Client: What surface does this nanobody cover on its target, a cyclic-phosphate processing receiver domain-containing protein from Bacillaceae?

Target: MEKISVFLDDIREAPDGYVLAETMDECLNLLKNFEIEHLSLDHDLLNNTRNGTMLVEIMVSEKLFANRITIHSANSVRLRECTIP

Starting nanobody: QVQLVESGGGLVQAGGSLTLSCVASGRTSSIKAMGWFRQAPGKEREFVAAILRNVDATNYADSVKGRFTISRDDAKNTVYLQMNSLKPEETAVYYCAAQTTYGPLEDEGEYDYWGQGTQVTVSS

Computed backbone of the complex, before any changes:
């Protein structure tokens, strides 16, 4: 079974080796299709939806798993100086 | 706007091999996944295989696992389907398709762009 790593973020580019999911629905569909090594979730995206905890609830109810789940910081903390890479 | 063009179809004997190609053009940077579907006469179109852009992650229908291999060449915007040990029941029109939003890979309704199809005929 091939494993992928997913970066859930509606604004930023994903790190090398990660699949960029721009919405929770895309993220869930990737979880249904593949085993996930690392799922990195955008803190701001989760907070900006009234159903931010719903992703985890859906994962539990549909038995969708990732080996490691983390929350990455808002891009504004890393790019406070407004510099384009 | 993405255009997909399949090639490589033809007549082959049972047990033989064929390679299908699908070339994408237009706004190819919007493509997130590409896949192959097939439709035999009188049957519904069915999923064969799909591959993600950017990572080497693939999904196969159970009926083709171990015999078919999907691959891609990003420099050519091309996806390939290597079909080995072909069976007569795999005679069908094979379609290339692309997703621009990740959806269920096996669901044809989740693919935004489609090629015109290439005929594969497997003789007994």
């Amino acid at each position: 079974m091939e494993k992928i790593s997913v970066f859930l973020d509606d604004i930023r580019e994903a790190p090398d080796g990660y699949v960029l999911a721009e919405t929770m629905d895309e993220c869930l569909n990737l979880l249904k299709n593949f085993e996930i090594e690392h799922l990195s979730l955008d803190h701001d995206l989760l907070n900006n939806t009234r159903n931010g905890t719903m992703l985890v609830e859906i994962m539990v109810s549909e038995k969708l798993f990732a080996n490691r789940i983390t929350i990455h910081s808002a891009n504004s903390v890393r790019l406070r100086e407004c510099t384009i890479p | 706007q993405v255009q997909l063009v399949e090639s490589g179809g033809g007549l082959v004997q049972a047990g033989g091999s064929l390679t299908l190609s699908c070339v994408a053009s237009g706004r190819t940077s919007s493509i997130k996944a590409m896949g192959w579907f097939r439709q035999a006469p009188g049957k519904e179109r069915e999923f064969v295989a799909a591959i993600l852009r950017n990572v080497d992650a693939t999904n196969y229908a159970d009926s083709v696992k171990g015999r078919f291999t999907i691959s891609r060449d990003d420099a050519k915007n091309t996806v390939y389907l290597q079909m080995n040990s072909l069976k007569p029941e795999e005679t069908a029109v094979y379609y290339c398709a692309a997703q621009t939003t990740y959806g269920p890979l096996e669901d044809e309704g989740e693919y935004d762009y489609w090629g015109q199809g290439t005929q594969v005929t497997v003789s007994s």

Consultant: It covers a hydrophobic patch of target V19, L30 and F34, with polar E2, E22, E26, N29 and N33 alongside. All structures and binding effects here are computed, not measured. Numbering is sequential along each chain, with no antibody scheme.

Client: Substitutions are all in the nanobody, with the starting sequence as the working design. What about L52→K + V55→T + L105→F? L52 rests on target F34, V55 on V19, and L105 on N33 and F34.

Consultant: Predicted affinity decreases sharply, and no reliable pose emerges. Placing charged and polar groups against hydrophobic residues may be costly, though the three effects cannot be separated.

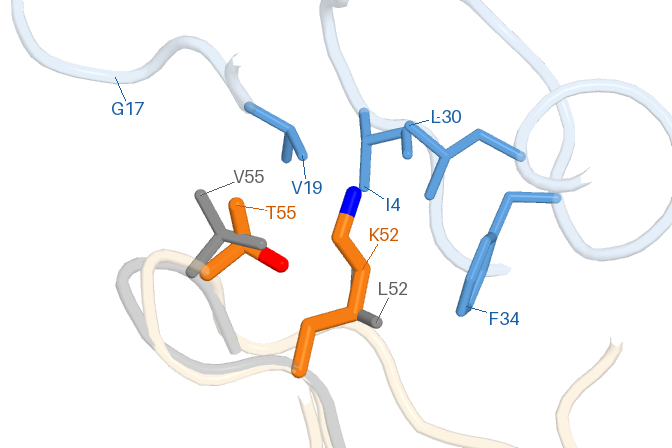
L52→K + V55→T overlaid on the earlier pose near target V19 and F34, with old side chains gray, new ones orange and target residues blue. Throughout, dashed lines are the polar contacts of just the one model drawn; the description keeps to bonds found in a majority of the models.

Client: And V55→I + P104→W, where valine meets target V19 and proline meets target N29?

Consultant: The prediction is about level, so the working design stays. Isoleucine keeps the valine's contact, while tryptophan only grazes target N29 and N33, apparently adding little for its bulk.

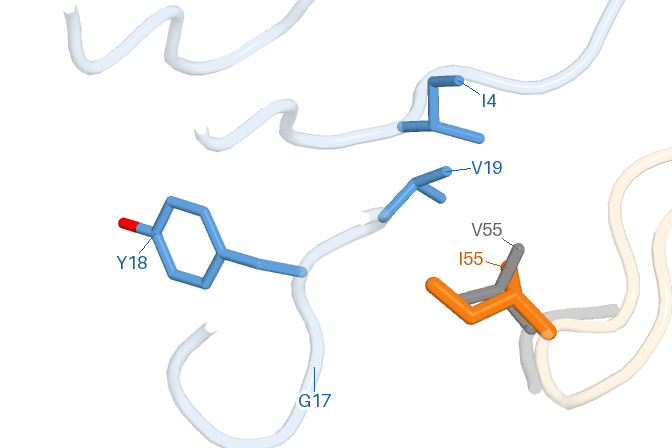
V55→I beside target G17, Y18 and V19.

Client: What of G103→Y + L105→P? The glycine backbone hydrogen-bonds to target N33, and the leucine lies against N33 and F34.

Consultant: This variant comes out behind in the prediction, its placement uncertain. Losing flexible glycine and adding rigid proline could distort CDR3.

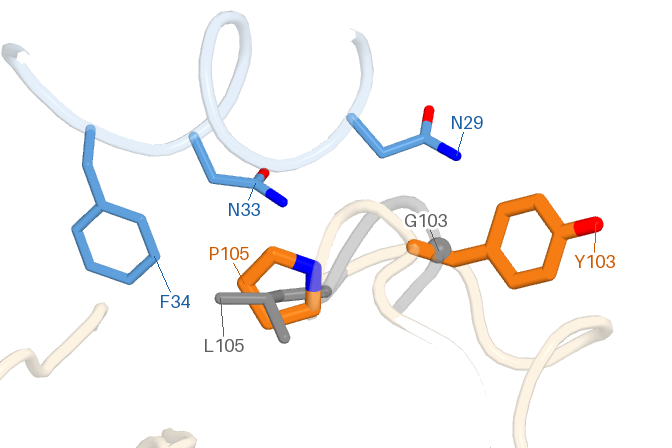
G103→Y + L105→P overlaid on the earlier pose near target N29, N33 and F34.

Client: How about K32→M + A57→V + Y102→T? The lysine forms salt bridges with target E22 and E26, the alanine touches F34, and the tyrosine spans V19, E26 and L30.

Consultant: Predicted affinity decreases greatly. There is no dependable structure, but removing both a complementary charge and a broad aromatic surface is a plausible cause.

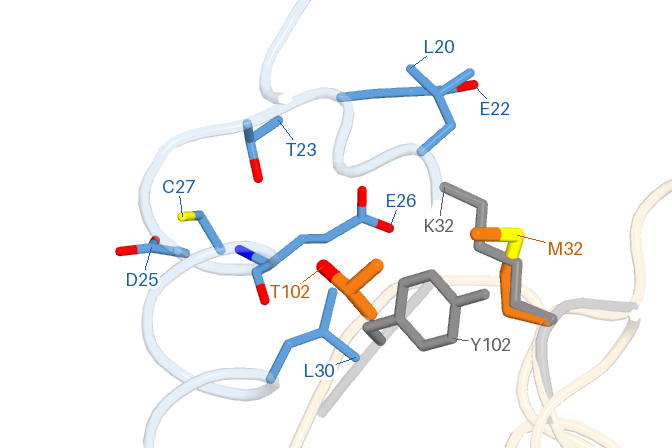
K32→M + Y102→T overlaid on the earlier pose near target E22, E26 and L30.

Client: And L52→V + V55→I, at the contacts with target F34 and V19?

Consultant: It comes out far behind in the prediction, without a settled pose. V55→I is tolerated in another pairing, so I suspect valine is too short at binder position 52.

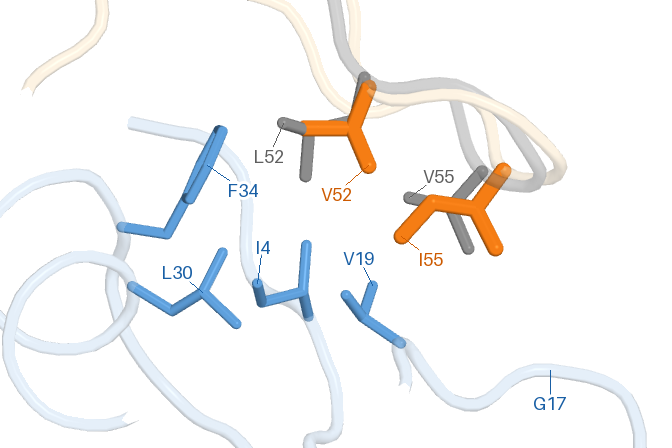
L52→V + V55→I near target V19, L30 and F34.

Client: What about A57→K + N59→F? The alanine sits against target F34, and the asparagine brushes N33.

Consultant: Predicted affinity is essentially unchanged, and neither substitution is kept. The lysine reaches target I4, forms a salt bridge with E2 and bonds to the K3 backbone. The phenylalanine meets target M1 and F34, and binder Y102 bonds to the target L20 backbone. However, binder K32 loses its bridge to target E22 and binder T58 a bond to target E2, perhaps offsetting the gains.

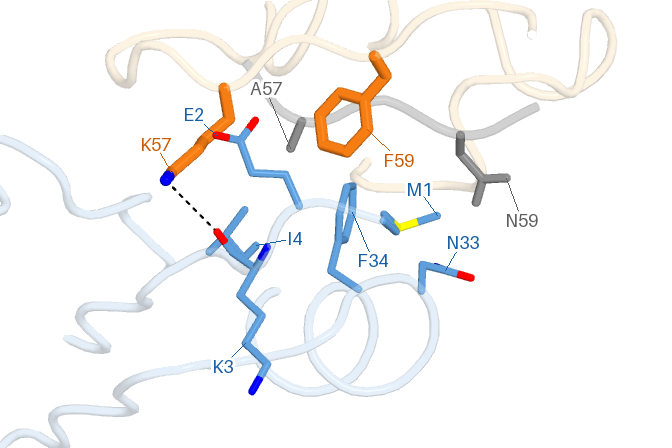
A57→K + N59→F among target M1, E2, I4 and F34.

Client: And Y102→F + D107→G? The tyrosine covers target V19, E26 and L30, while the aspartate has no steady partner.

Consultant: Predicted affinity decreases, with no trustworthy pose. Phenylalanine keeps the ring, so the missing hydroxyl or a loop loosened by glycine may be responsible.

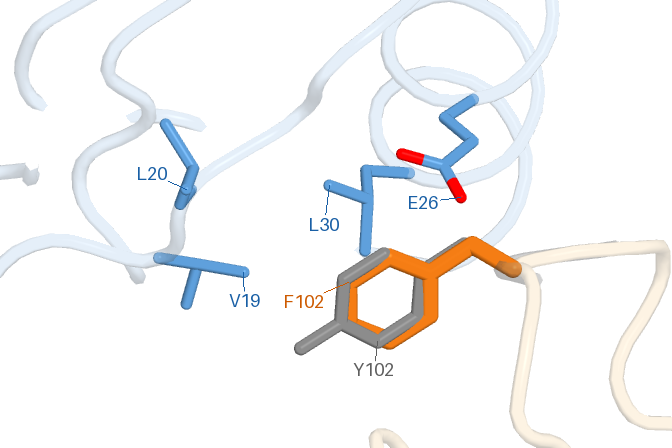
Y102→F near target V19, L20, E26 and L30.

Client: How does L52→V + P104→E fare, replacing residues that touch target F34 and N29?

Consultant: The prediction puts it far behind and leaves its position unresolved. Valine may again fall short, and glutamate adds negative charge toward an already acidic helix.

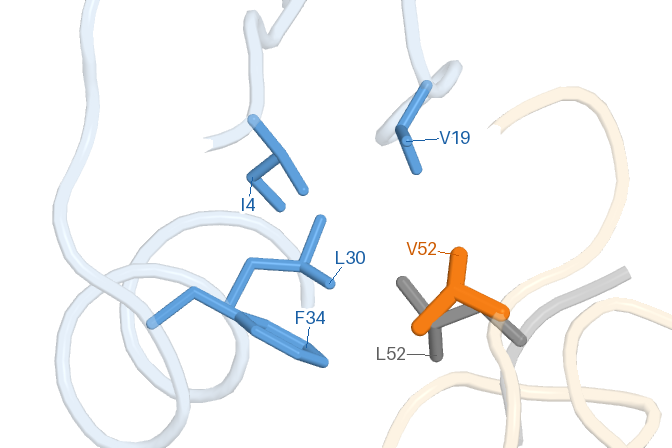
L52→V near target I4, L30 and F34.

Client: What about L52→F + G103→A? The leucine contacts target F34, and the glycine backbone bonds to N33.

Consultant: There is a large decrease in predicted affinity, and no clear binding mode. The ring might crowd the patch, or alanine might restrict the CDR3 backbone.

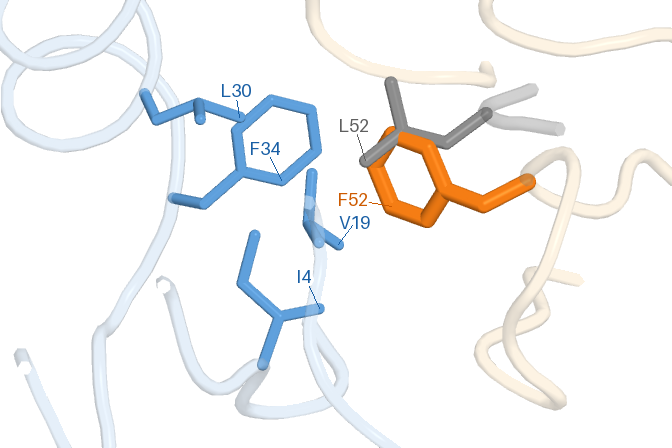
L52→F facing target V19, L30 and F34.

Client: And D56→Y + T58→D? The aspartate skims target E2, while the threonine hydrogen-bonds to it through backbone and side chain.

Consultant: This one lands far behind in the prediction. Its contacts are uncertain, but an aspartate at binder position 58 could repel target E2.

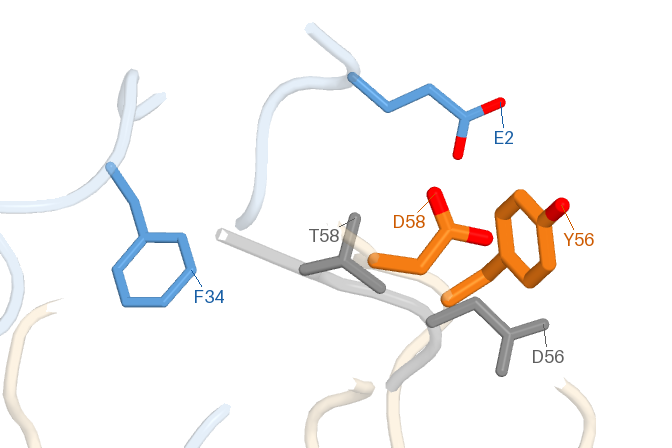
D56→Y + T58→D near target E2 and F34.

Client: What of Y102→F + L105→G? The tyrosine rests on target V19, E26 and L30, the leucine on N33 and F34.

Consultant: Predicted affinity decreases steeply, and the pose is unreliable. Stripping away the leucine side chain probably uncovers target F34, on top of any cost from losing the hydroxyl.

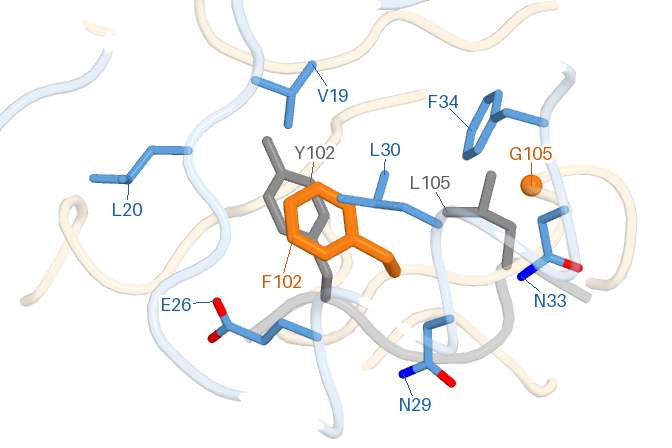
Y102→F + L105→G near target L20, L30, N33 and F34.

Client: And D56→T + Y102→F, changing that same tyrosine and the aspartate that grazes target E2?

Consultant: It comes out behind in the prediction, with no firm placement. Y102→F loses with differing partners, suggesting that the hydroxyl matters, though no variant isolates it.

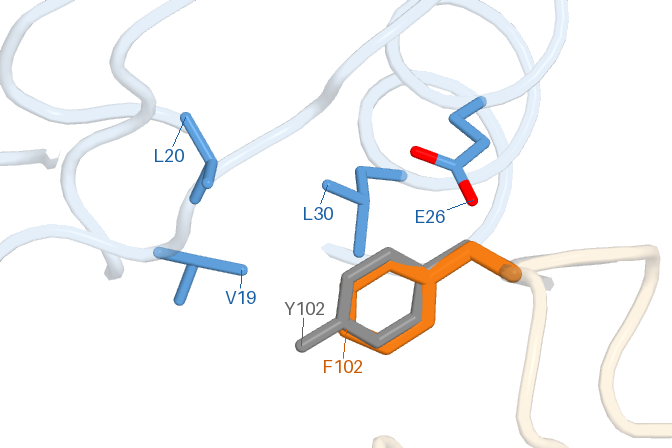
Y102→F beside target V19, L20, E26 and L30.

Client: How about L52→M + A57→R + E108→L? The leucine and alanine both touch target F34, and the glutamate makes no lasting contact.

Consultant: Predicted affinity increases, and this becomes the working design. Methionine spans target I4, V19 and F34. Arginine lies along target E2, I4 and F34 and bonds to the E2 backbone, while binder L108 finds no steady partner. Binder Y102 gains bonds to target N33 and the L20 backbone, although binder K32 loses target E22 and binder T58 its backbone bond to target E2. Long, flexible side chains may cover the patch better, but the credit belongs to the combination.

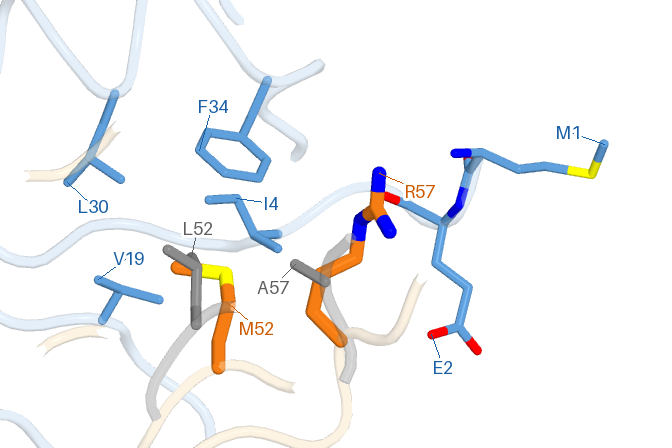
L52→M + A57→R among target E2, I4, V19 and F34.

Client: What about N54→T + E106→S, where neither original residue steadily touches the target?

Consultant: It comes out ahead in the prediction, and both substitutions are carried forward. Threonine only brushes target Y18 and serine has no stable contact, so the contacts do not explain the gain.

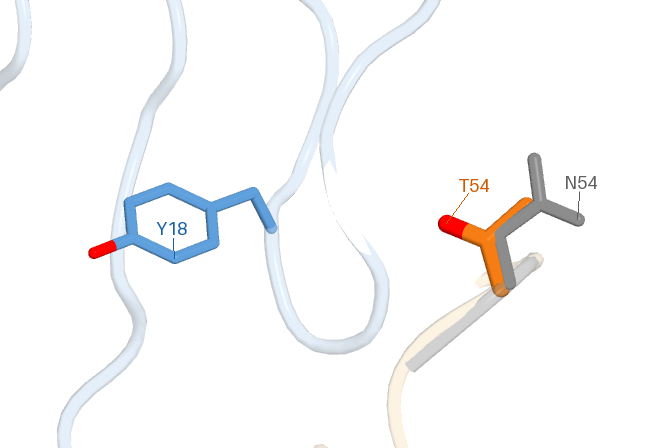
N54→T beside target Y18.

Client: And V55→F + Y102→Q? The valine now lies on target G17, Y18 and V19. The tyrosine covers target V19, E26 and L30 and bonds to the L20 backbone.

Consultant: Predicted affinity decreases sharply, leaving no convincing pose. Glutamine can hydrogen-bond but lacks a ring for packing, and phenylalanine may be too bulky for the valine's place.

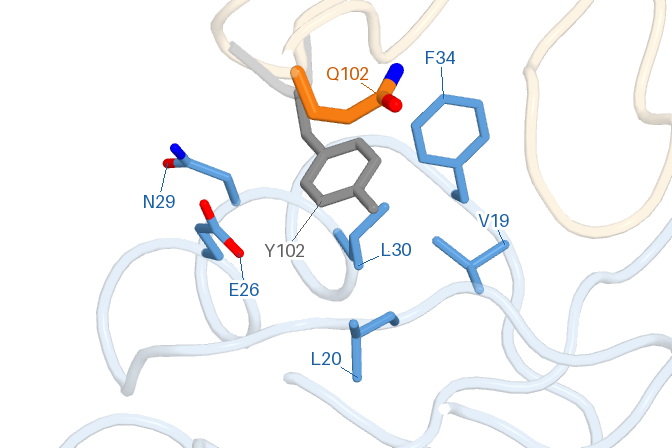
Y102→Q overlaid on the earlier pose near target V19, L20, E26 and L30.

Client: What of R57→L + Y102→N, replacing that tyrosine and the arginine along target E2, I4 and F34?

Consultant: The variant falls far behind in the prediction, with its geometry in doubt. Leucine cannot make arginine's side-chain hydrogen bond, and asparagine probably lacks tyrosine's reach.

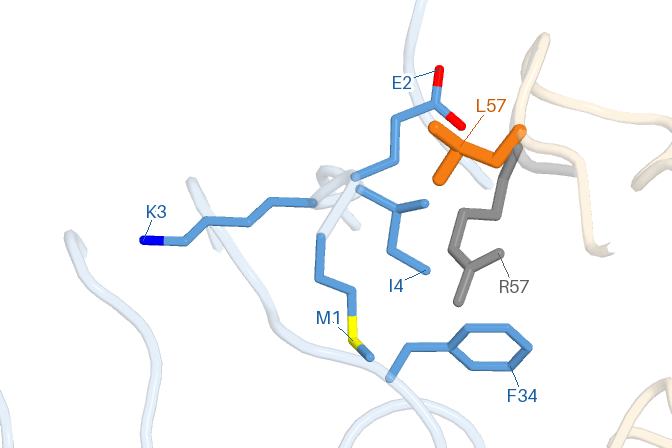
R57→L overlaid on the earlier pose near target E2, I4 and F34.

Client: And R57→F + Y102→G + G103→S? That changes the same pair, plus a glycine now just skimming target N33 and F34.

Consultant: Predicted affinity decreases greatly, and no pose is dependable. Losing the tyrosine side chain and arginine's bond could account for that, leaving serine's effect unknown.

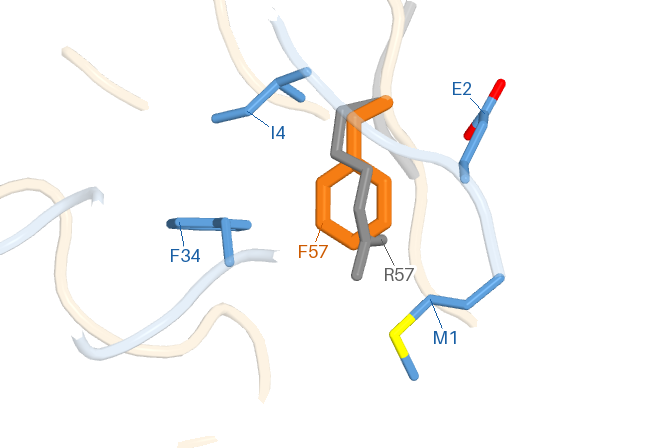
R57→F overlaid on the earlier pose near target M1, E2, I4 and F34.

Client: How about D56→G + R57→A + P104→L? The aspartate grazes target E2, the arginine spans E2, I4 and F34, and the proline rests on N33.

Consultant: It comes out far behind in the prediction. Glycine still grazes target E2, alanine keeps only target F34, and leucine meets the target's K32. Binder V55 loses target G17 and Y18, and binder Y102 its bond to target L20. These losses seem to outweigh gains such as the restored salt bridge to target E22.

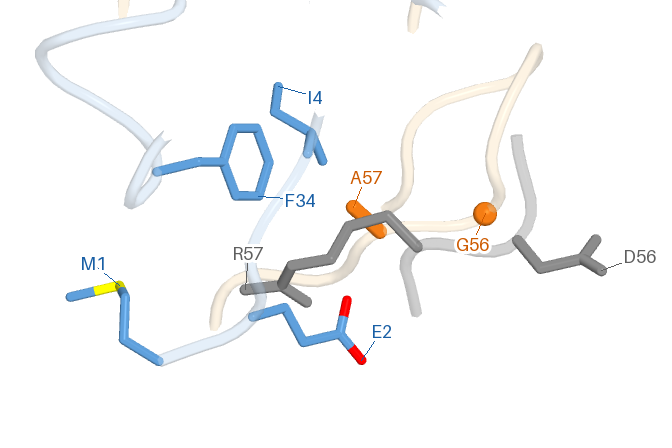
D56→G + R57→A near target E2, I4 and F34.

Client: And M52→L + G103→S? The methionine contacts target I4, V19 and F34, and the glycine lightly touches N33 and F34.

Consultant: Predicted affinity increases, making this the working design. Leucine holds target I4 and F34 but not V19, and serine touches as lightly as glycine. The contacts offer no clear reason, though less flexible residues might steady the loops.

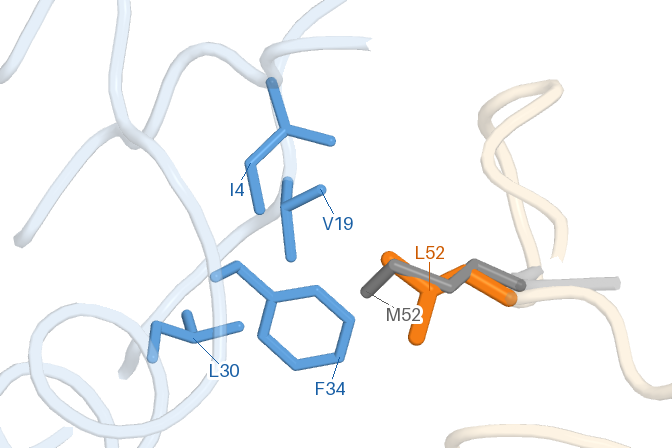
M52→L among target I4, V19, L30 and F34.

Client: Which design is best overall?

Consultant: The one carrying N54→T + A57→R + G103→S + E106→S + E108→L, which comes out far ahead of the start in the prediction and has a confidently modelled interface.

Its sequence: QVQLVESGGGLVQAGGSLTLSCVASGRTSSIKAMGWFRQAPGKEREFVAAILRTVDRTNYADSVKGRFTISRDDAKNTVYLQMNSLKPEETAVYYCAAQTTYSPLSDLGEYDYWGQGTQVTVSS

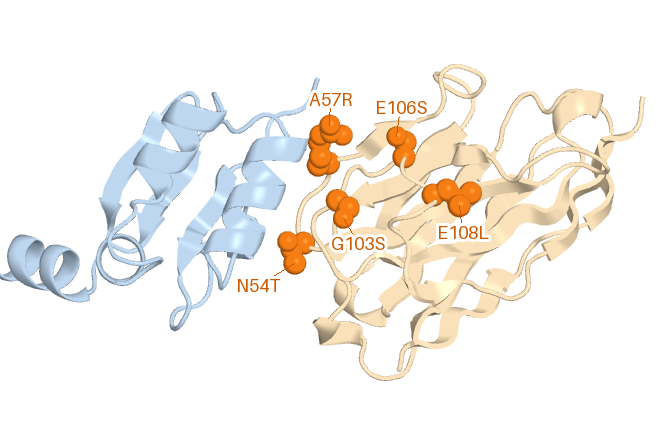
The whole final complex, with the target pale blue, the binder pale orange and side chains that differ from the start as orange spheres.

Client: So what does this target want from a binder?

Consultant: The predictions favor hydrophobic cover over target I4, V19, L30 and F34, with hydrogen bonds to the nearby backbone. Binder Y102 supplies both, packing its ring while bonding to target L20, and every variant replacing it falls behind. Binder R57 similarly lays its long side chain over target I4 and F34 while bonding to E2.

Around them, the predictions favor aliphatic residues in the binder: leucine or methionine at 52, valine or isoleucine at 55, and leucine at 105. Binder K32 pairs with target E26, T58 bonds to target E2, and P104 rests on target N33, next to a small serine or glycine at binder position 103.

Because the substitutions come in groups, individual preferences remain inferences. With that limit, the predictions argue against valine, phenylalanine or lysine at binder position 52, an acid facing target E2, replacing binder L105, and giving up either the ring or the hydroxyl of binder Y102.